Scientist: The surface this nanobody covers is a helix and the neighbouring N-terminal strand of an anti-anti-sigma factor from Gammaproteobacteria.

The target is: MQVQYKTTARQTRITLSGELTIYQVADVKALLLDEAKGLDKKVLLDLSRVEELDTAGVQLLFMLKKLVLQQGGTLAISDVSESAKNILDCLNCGATFGLSEAAA

The starting binder is: EVQLLESGGGEVQPGGSLRLSCAASGSIFSKNTSSWYRQAPGKQREWVSTISRSGIILYAESVKGRFTISRDNAKNTLYLQMSSLRAEDTAVYYCARNKTESSPSPDLTKYWGQGTLVTVKP

The predicted pose of the binder on its target:
């Protein structure tokens, strides 16, 4: 799992690469809590390189959204891999993260 | 090159206590996130506890209130104080340290120790 952070004056982009499952959640959570900067902005979450996402990983995304909102920012998923999208669709939570309406 | 050496494992009675240590040597990244993991025979490795580079502490639910992680940066040593030990805590315990946490591109892959065995006799 790799985490990339890019903060500008108006937005923060967080790119997650690799697996985001029960085995990675603690490390990612610790990093995000240490790197609390820039969450008061428009936060764009890029999941296009997420190879595997499980329910623990989705719970982390909800926690990140809550943390961002508490700091006065907003969180949206800007890009998503097919495997991550399938999990988010399965859990019916795409709209929570600003994903477009499902096209059939 | 980073080397991690665990110590402090052994046999203990239920309800007993042990303190595990993990000494790090080699090239050192200032303020790295460090963790304890464990693996019981025939089971998958599981996360136990993490201390972040800023000192934020996280525990697995199964060990909260019984285990305490700490770090001595001057000695470059990670500790796990285990108390109220149970049979299900029997496992090989591994310390781990993240390789790089400097922004903008943290690498959360780990250096691993070889492990130290903890046996809680029924």
């Amino acid at each position: 799992m790799q985490v990339q952070y890019k903060t500008t004056a108006r937005q923060t982009r967080i790119t997650l690469s690799g697996e985001l499952t029960i085995y990675q959640v603690a490390d990612v959570k610790a990093l995000l809590l240490d790197e609390a900067k820039g969450l008061d902005k428009k936060v764009l979450l890029d999941l296009s390189r997420v190879e595997e996402l499980d329910t623990a990983g989705v719970q982390l995304l909800f926690m990140l959204k809550k943390l961002v909102l508490q700091q006065g920012g907003t969180l949206a998923i800007s890009d998503v891999s097919e495997s991550a999208k399938n999990i988010l669709d399965c859990l019916n939570c795409g709209a929570t993260f600003g994903l477009s309406e499902a096209a059939a | 090159e980073v080397q991690l050496l665990e110590s402090g494992g052994g046999e203990v009675q239920p309800g007993g206590s042990l303190r595990l240590s993990c000494a790090a040597s080699g090239s050192i990244f200032s303020k790295n996130t460090s963790s304890w993991y464990r693996q019981a025979p025939g089971k998958q490795r599981e996360w136990v506890s993490t201390i972040s580079r800023s000192g934020i502490i996280l525990y697995a639910e199964s060990v909260k209130g019984r285990f305490t992680i700490s770090r001595d940066n001057a000695k470059n040593t990670l500790y796990l104080q285990m108390s109220s030990l149970r049979a299900e805590d029997t496992a090989v315990y591994y310390c781990a340290r993240n390789k790089t946490e400097s922004s903008p591109s943290p690498d959360l892959t780990k250096y691993w120790g070889q492990g130290t065995l903890v046996t809680v006799k029924p």

Colleague: All structures and outcomes here are predictions, and real binding may differ. Numbering is sequential along each chain, with no antibody scheme.

Scientist: How does S52T+S103G+P106L alter the way the binder recognises the target?

Colleague: Predicted recognition worsens, so the start remains the parent sequence. There, S52 in CDR2 hydrogen-bonds to target D34. In CDR3, S103 grazes target E35, while P106 pairs backbones with target V3 and rests on target L31. The variant has no reliable pose, leaving the cause open.

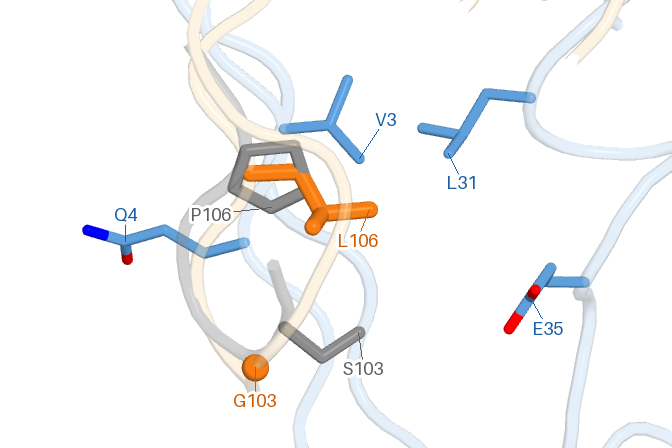
P106L and S103G near target V3, L31 and E35, with old side chains gray, new ones orange and target residues blue. The close-ups each come from a single predicted structure, whose polar contacts are dashed; a bond that most other predictions lack is treated as absent in the text.

Scientist: Consider S54Y+L58Q+P106V. Does it raise, lower or preserve binding?

Colleague: It lowers predicted binding. In the parent sequence, S54 hydrogen-bonds to target D34, and L58 lies against target K29 and A30. Polar glutamine may suit that patch less, but the variant's placement is uncertain and three substitutions come together.

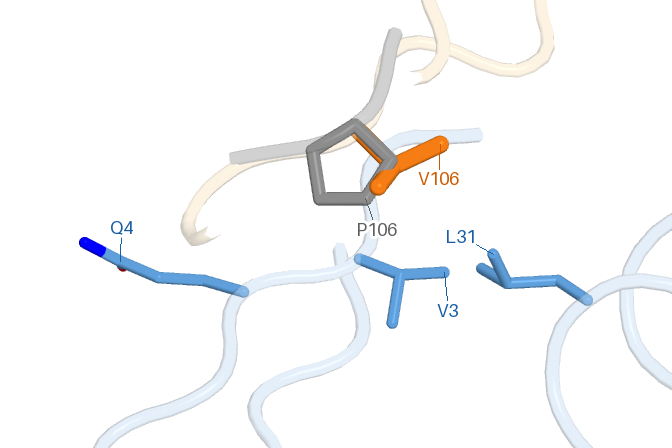
P106V beside target V3, Q4 and L31.

Scientist: For S54K+P106H+K110N, which way does binding move?

Colleague: Upward in the prediction, making this the parent sequence. K54 lies against target D34 and bonds to it through its own backbone. H106 keeps the backbone pairing, and its ring reaches target V3 and Y5 as well as L31. N110 gives up a salt bridge to target D27, while binder S35 gains a hydrogen bond there. The ring's wider contact may help, though this round doesn't isolate it.

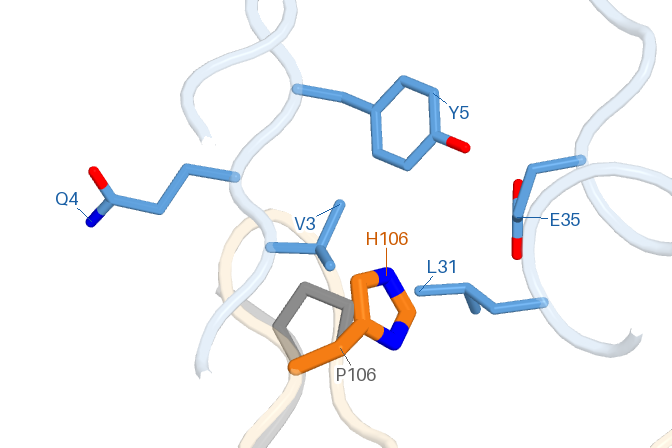
P106H among target V3, Y5 and L31.

Scientist: If we introduce K54L+H106Y+T109Y, should we expect improvement?

Colleague: No, expect a steep decline. This removes a positive charge beside target D34, enlarges the ring at 106, and adds bulk where T109 only brushes target M1. No dependable pose emerges to show which matters.

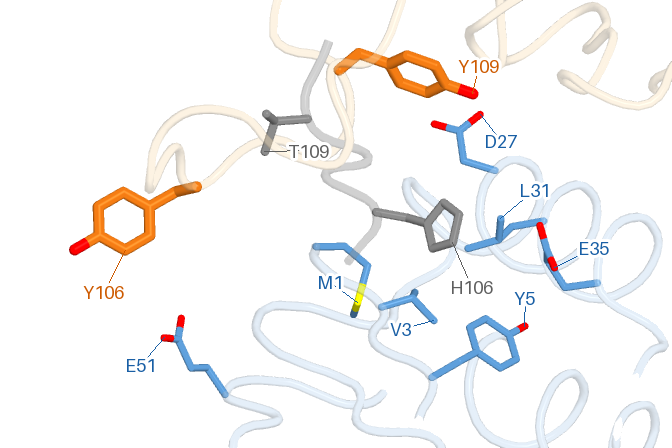
H106Y and T109Y, overlaid on the parent pose, with target M1, V3, Y5 and L31.

Scientist: How does H106F alone alter recognition?

Colleague: Predicted recognition improves, and F106 joins the parent sequence. It retains the backbone bond and the contacts with target V3, Y5 and L31, and also meets target E35. A nonpolar ring probably suits this largely hydrophobic patch between strand and helix better than polar histidine.

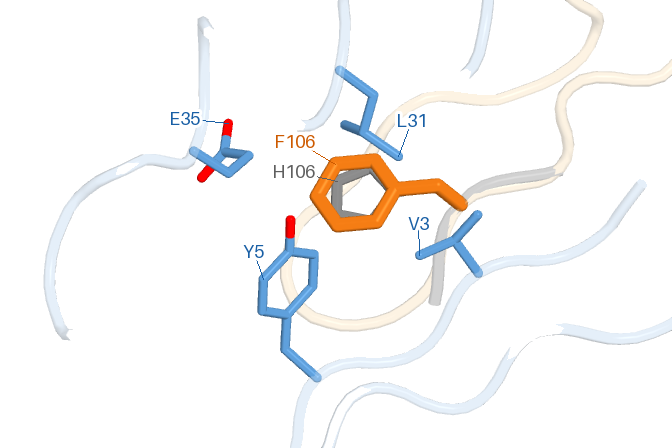
H106F among target V3, Y5, L31 and E35.

Scientist: Take I56R+E101M. Is binding raised, lowered or preserved?

Colleague: Lowered, by prediction. I56 in CDR2 rests on target L33. Arginine keeps that contact, bonds to the same residue's backbone and forms a salt bridge with target D34. Binder E101 has no stable partner, and methionine merely skims target L31. These contacts don't explain the decline.

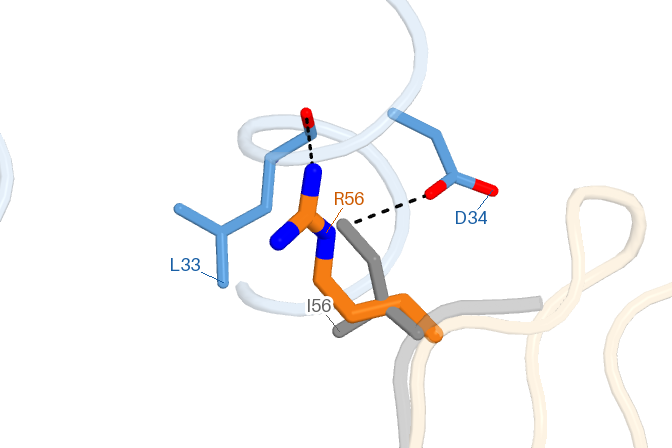
I56R beside target L33 and D34.

Scientist: In which direction does F106E move binding?

Colleague: Sharply downward, as modelled, with no trustworthy pose. Glutamate puts a charge where the ring covers target V3, Y5 and L31, close to the target's acidic E35. Lost hydrophobic contact and repulsion are both plausible costs.

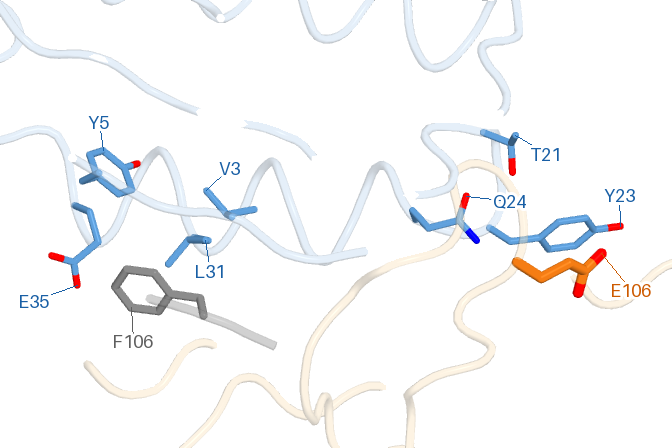
F106E, overlaid on the parent pose, with target V3, Y5, L31 and E35.

Scientist: Should we expect T50R to improve the binder?

Colleague: No, expect a large decline. T50 in CDR2 lightly touches A26, D27 and A30 on the target helix. The variant can't be placed reliably, but I infer that arginine is too big here, however attractive the nearby acid.

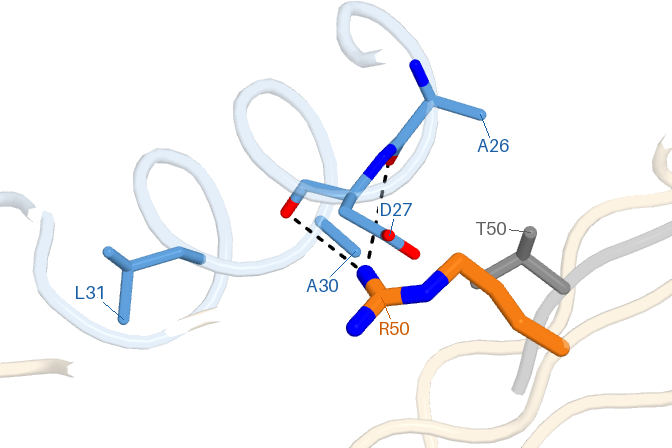
T50R near target A26, D27 and A30.

Scientist: What does D107S do to recognition?

Colleague: Predicted recognition worsens greatly. D107 in CDR3 lies against target Q2 and hydrogen-bonds to it, whereas serine only grazes target M1 and Q2, perhaps being too short. Binder N98 also loses its bond to target D27.

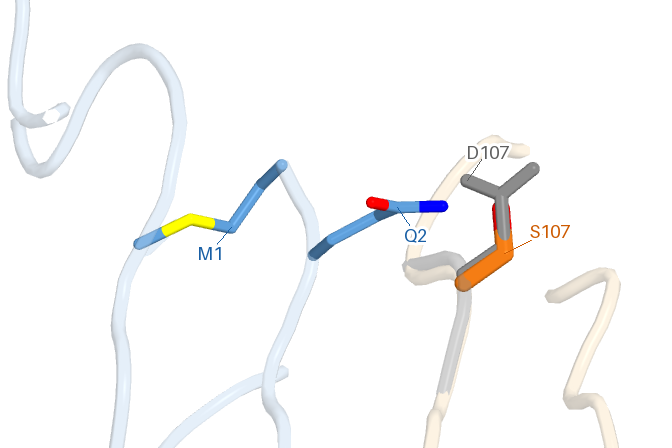
D107S beside target M1 and Q2.

Scientist: Consider D107Y. Does it raise, lower or preserve binding?

Colleague: It lowers predicted binding. Tyrosine keeps both interactions with target Q2, and binder S105 adds a bond there, which may be why it costs less than serine. Both substitutions lose the bond from binder N98 to target D27, suggesting that aspartate helps organise the loop.

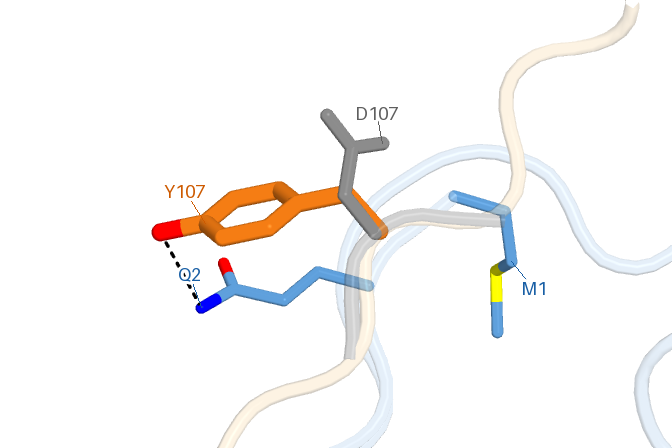
D107Y beside target M1 and Q2.

Scientist: For R53E+S105G+N110K, which way does binding go?

Colleague: Downward, in the prediction. E53 keeps a backbone bond to target D34 but loses arginine's salt bridge to target E35, plausibly setting acid against acid. Position 105 stays in faint contact with the strand. K110 trades a hydrogen bond for a salt bridge with target D27, and binder S35 and N98 lose their bonds to that residue. The effects can't be separated.

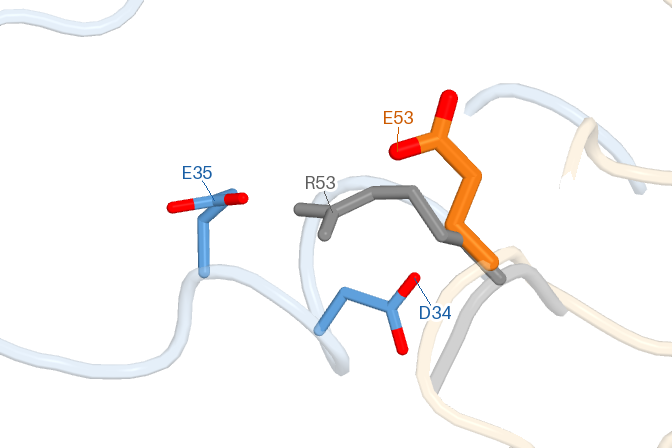
R53E beside target D34 and E35.

Scientist: If we introduce T109R+N110K, should the binder improve?

Colleague: Yes, a large improvement is expected, and both enter the parent sequence. K110 again bridges to target D27, while R109, like threonine, only brushes target M1 and Q2. Binder S35 and N98 lose their bonds to target D27, and binder S52 its contact with target A30. Extra positive charge may suit this acidic surface, but the contacts don't account for so large a gain, and neither substitution is isolated.

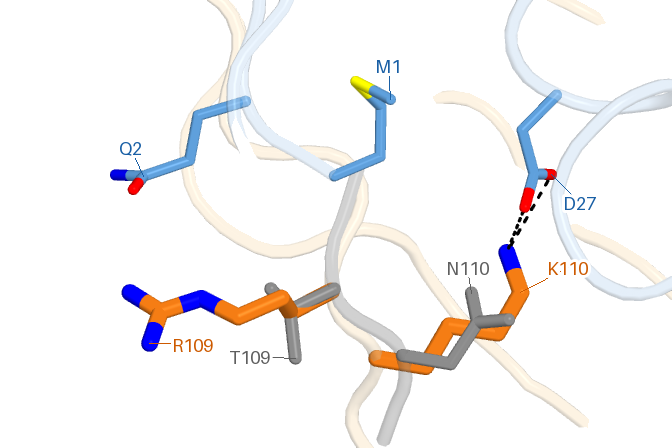
T109R and N110K with target M1, Q2 and D27.

Scientist: How does F106P alter recognition?

Colleague: It is predicted to worsen greatly. Proline still touches target L31 but loses the contact with target Y5 and the backbone bond to target V3. The starting binder makes that bond with proline, so the missing aromatic ring seems the likelier root cause.

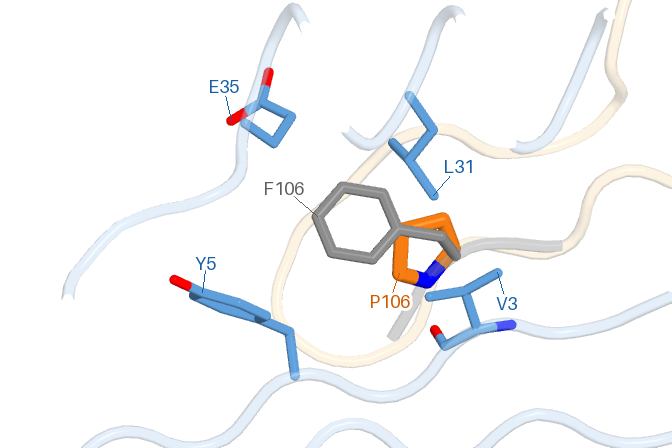
F106P among target V3, Y5 and L31.

Scientist: Does I56V raise, lower or preserve binding?

Colleague: It roughly preserves predicted binding, and the parent sequence keeps I56. Valine, one carbon smaller, still covers target L33 but no longer target D34, so that extra contact appears to matter little.

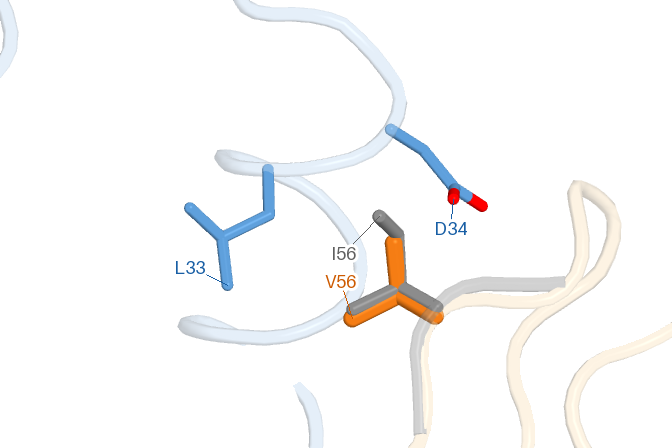
I56V beside target L33 and D34.

Scientist: Which direction does binding take with S52D+P104W?

Colleague: Steeply downward, as computed, with no reliable pose. Aspartate puts an acid where S52 bonds to target D34. Tryptophan replaces a proline that pairs backbones with target Y5 and rests on target K6. Repulsion, a distorted CDR3 or both could be responsible.

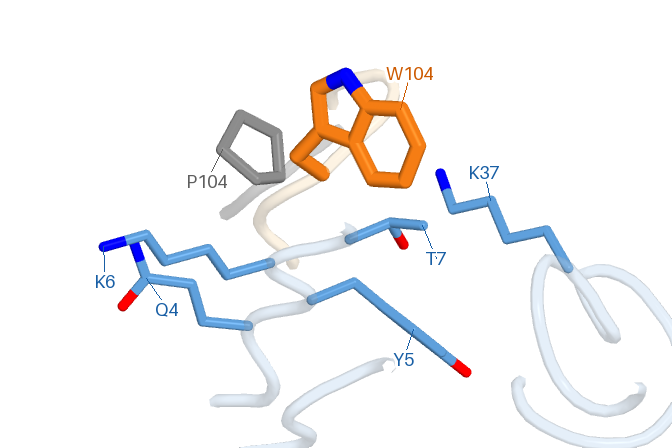
P104W near target Q4, Y5 and K6.

Scientist: Should we expect improvement from S52Y+P104S+K110N?

Colleague: No, expect a severe decline. This replaces the small serine facing target D34, the rigid proline by target Y5 and the lysine paired with target D27. The variant's pose is uncertain, and no single substitution can be blamed.

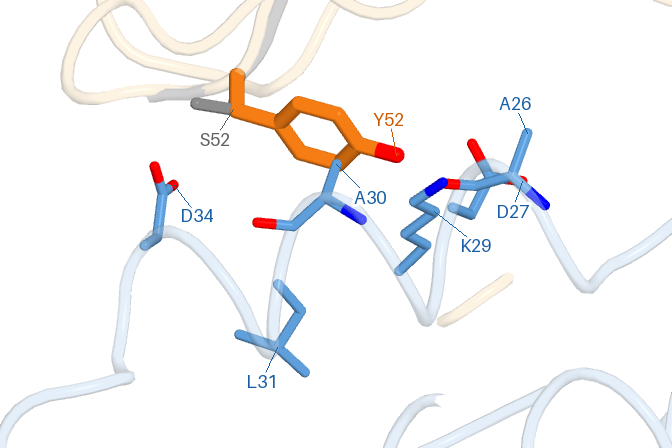
S52Y, overlaid on the parent pose, with target A30, L31 and D34.

Scientist: How does S52P alter recognition?

Colleague: Predicted recognition becomes much worse. Proline loses serine's hydrogen bond to target D34. Binder R53 and K54 each lose a bond to that residue too, and binder I56 leaves target L33. New contacts from binder G55 and F106 don't compensate. Proline probably reshapes the CDR2 turn.

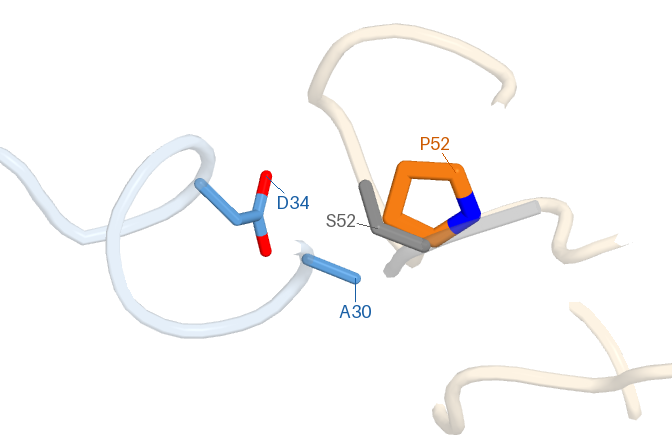
S52P beside target A30 and D34.

Scientist: Which design ranks best overall?

Colleague: The one carrying S54K+P106F+T109R, with K110 restored. It is predicted to bind far better than the start.

Its sequence is: EVQLLESGGGEVQPGGSLRLSCAASGSIFSKNTSSWYRQAPGKQREWVSTISRKGIILYAESVKGRFTISRDNAKNTLYLQMSSLRAEDTAVYYCARNKTESSPSFDLRKYWGQGTLVTVKP

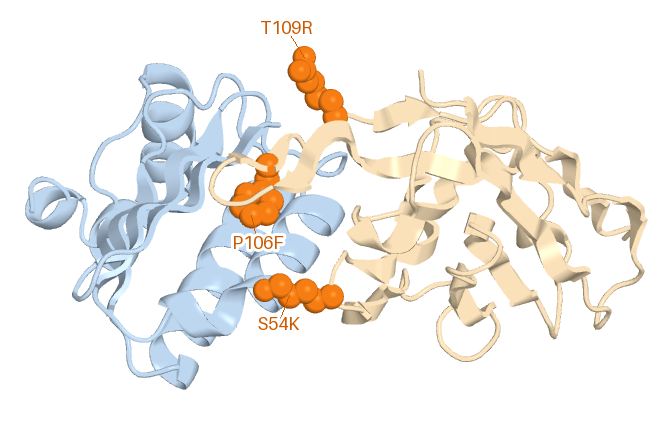
The final complex, target pale blue and binder pale orange, with side chains that differ from the start as orange spheres.

Scientist: So what does this target want from a binder?

Colleague: Along the strand, the predictions favor a CDR3 whose P104, F106 and L108 pair backbones with target Y5, V3 and M1. The clearest side-chain preferences are a nonpolar aromatic ring at 106, against target Y5 and L31, and aspartate at 107, beside target Q2.

Along the helix, they favor a small hydrogen-bond donor at 52 for target D34, and positive partners for the acids: R53 and K54 for target E35, and K110, accompanied by R109, for target D27. The evidence for those charges comes only from combined substitutions. Isoleucine or valine at 56 covers target L33, and L58 covers target K29 and A30. From the framework, W47 meets target A26 and Q44 bonds to target Y23.

They disfavor arginine at 50, proline at 52, glutamate or proline at 106, serine or tyrosine at 107 and, less certainly, acids facing target D34 and E35.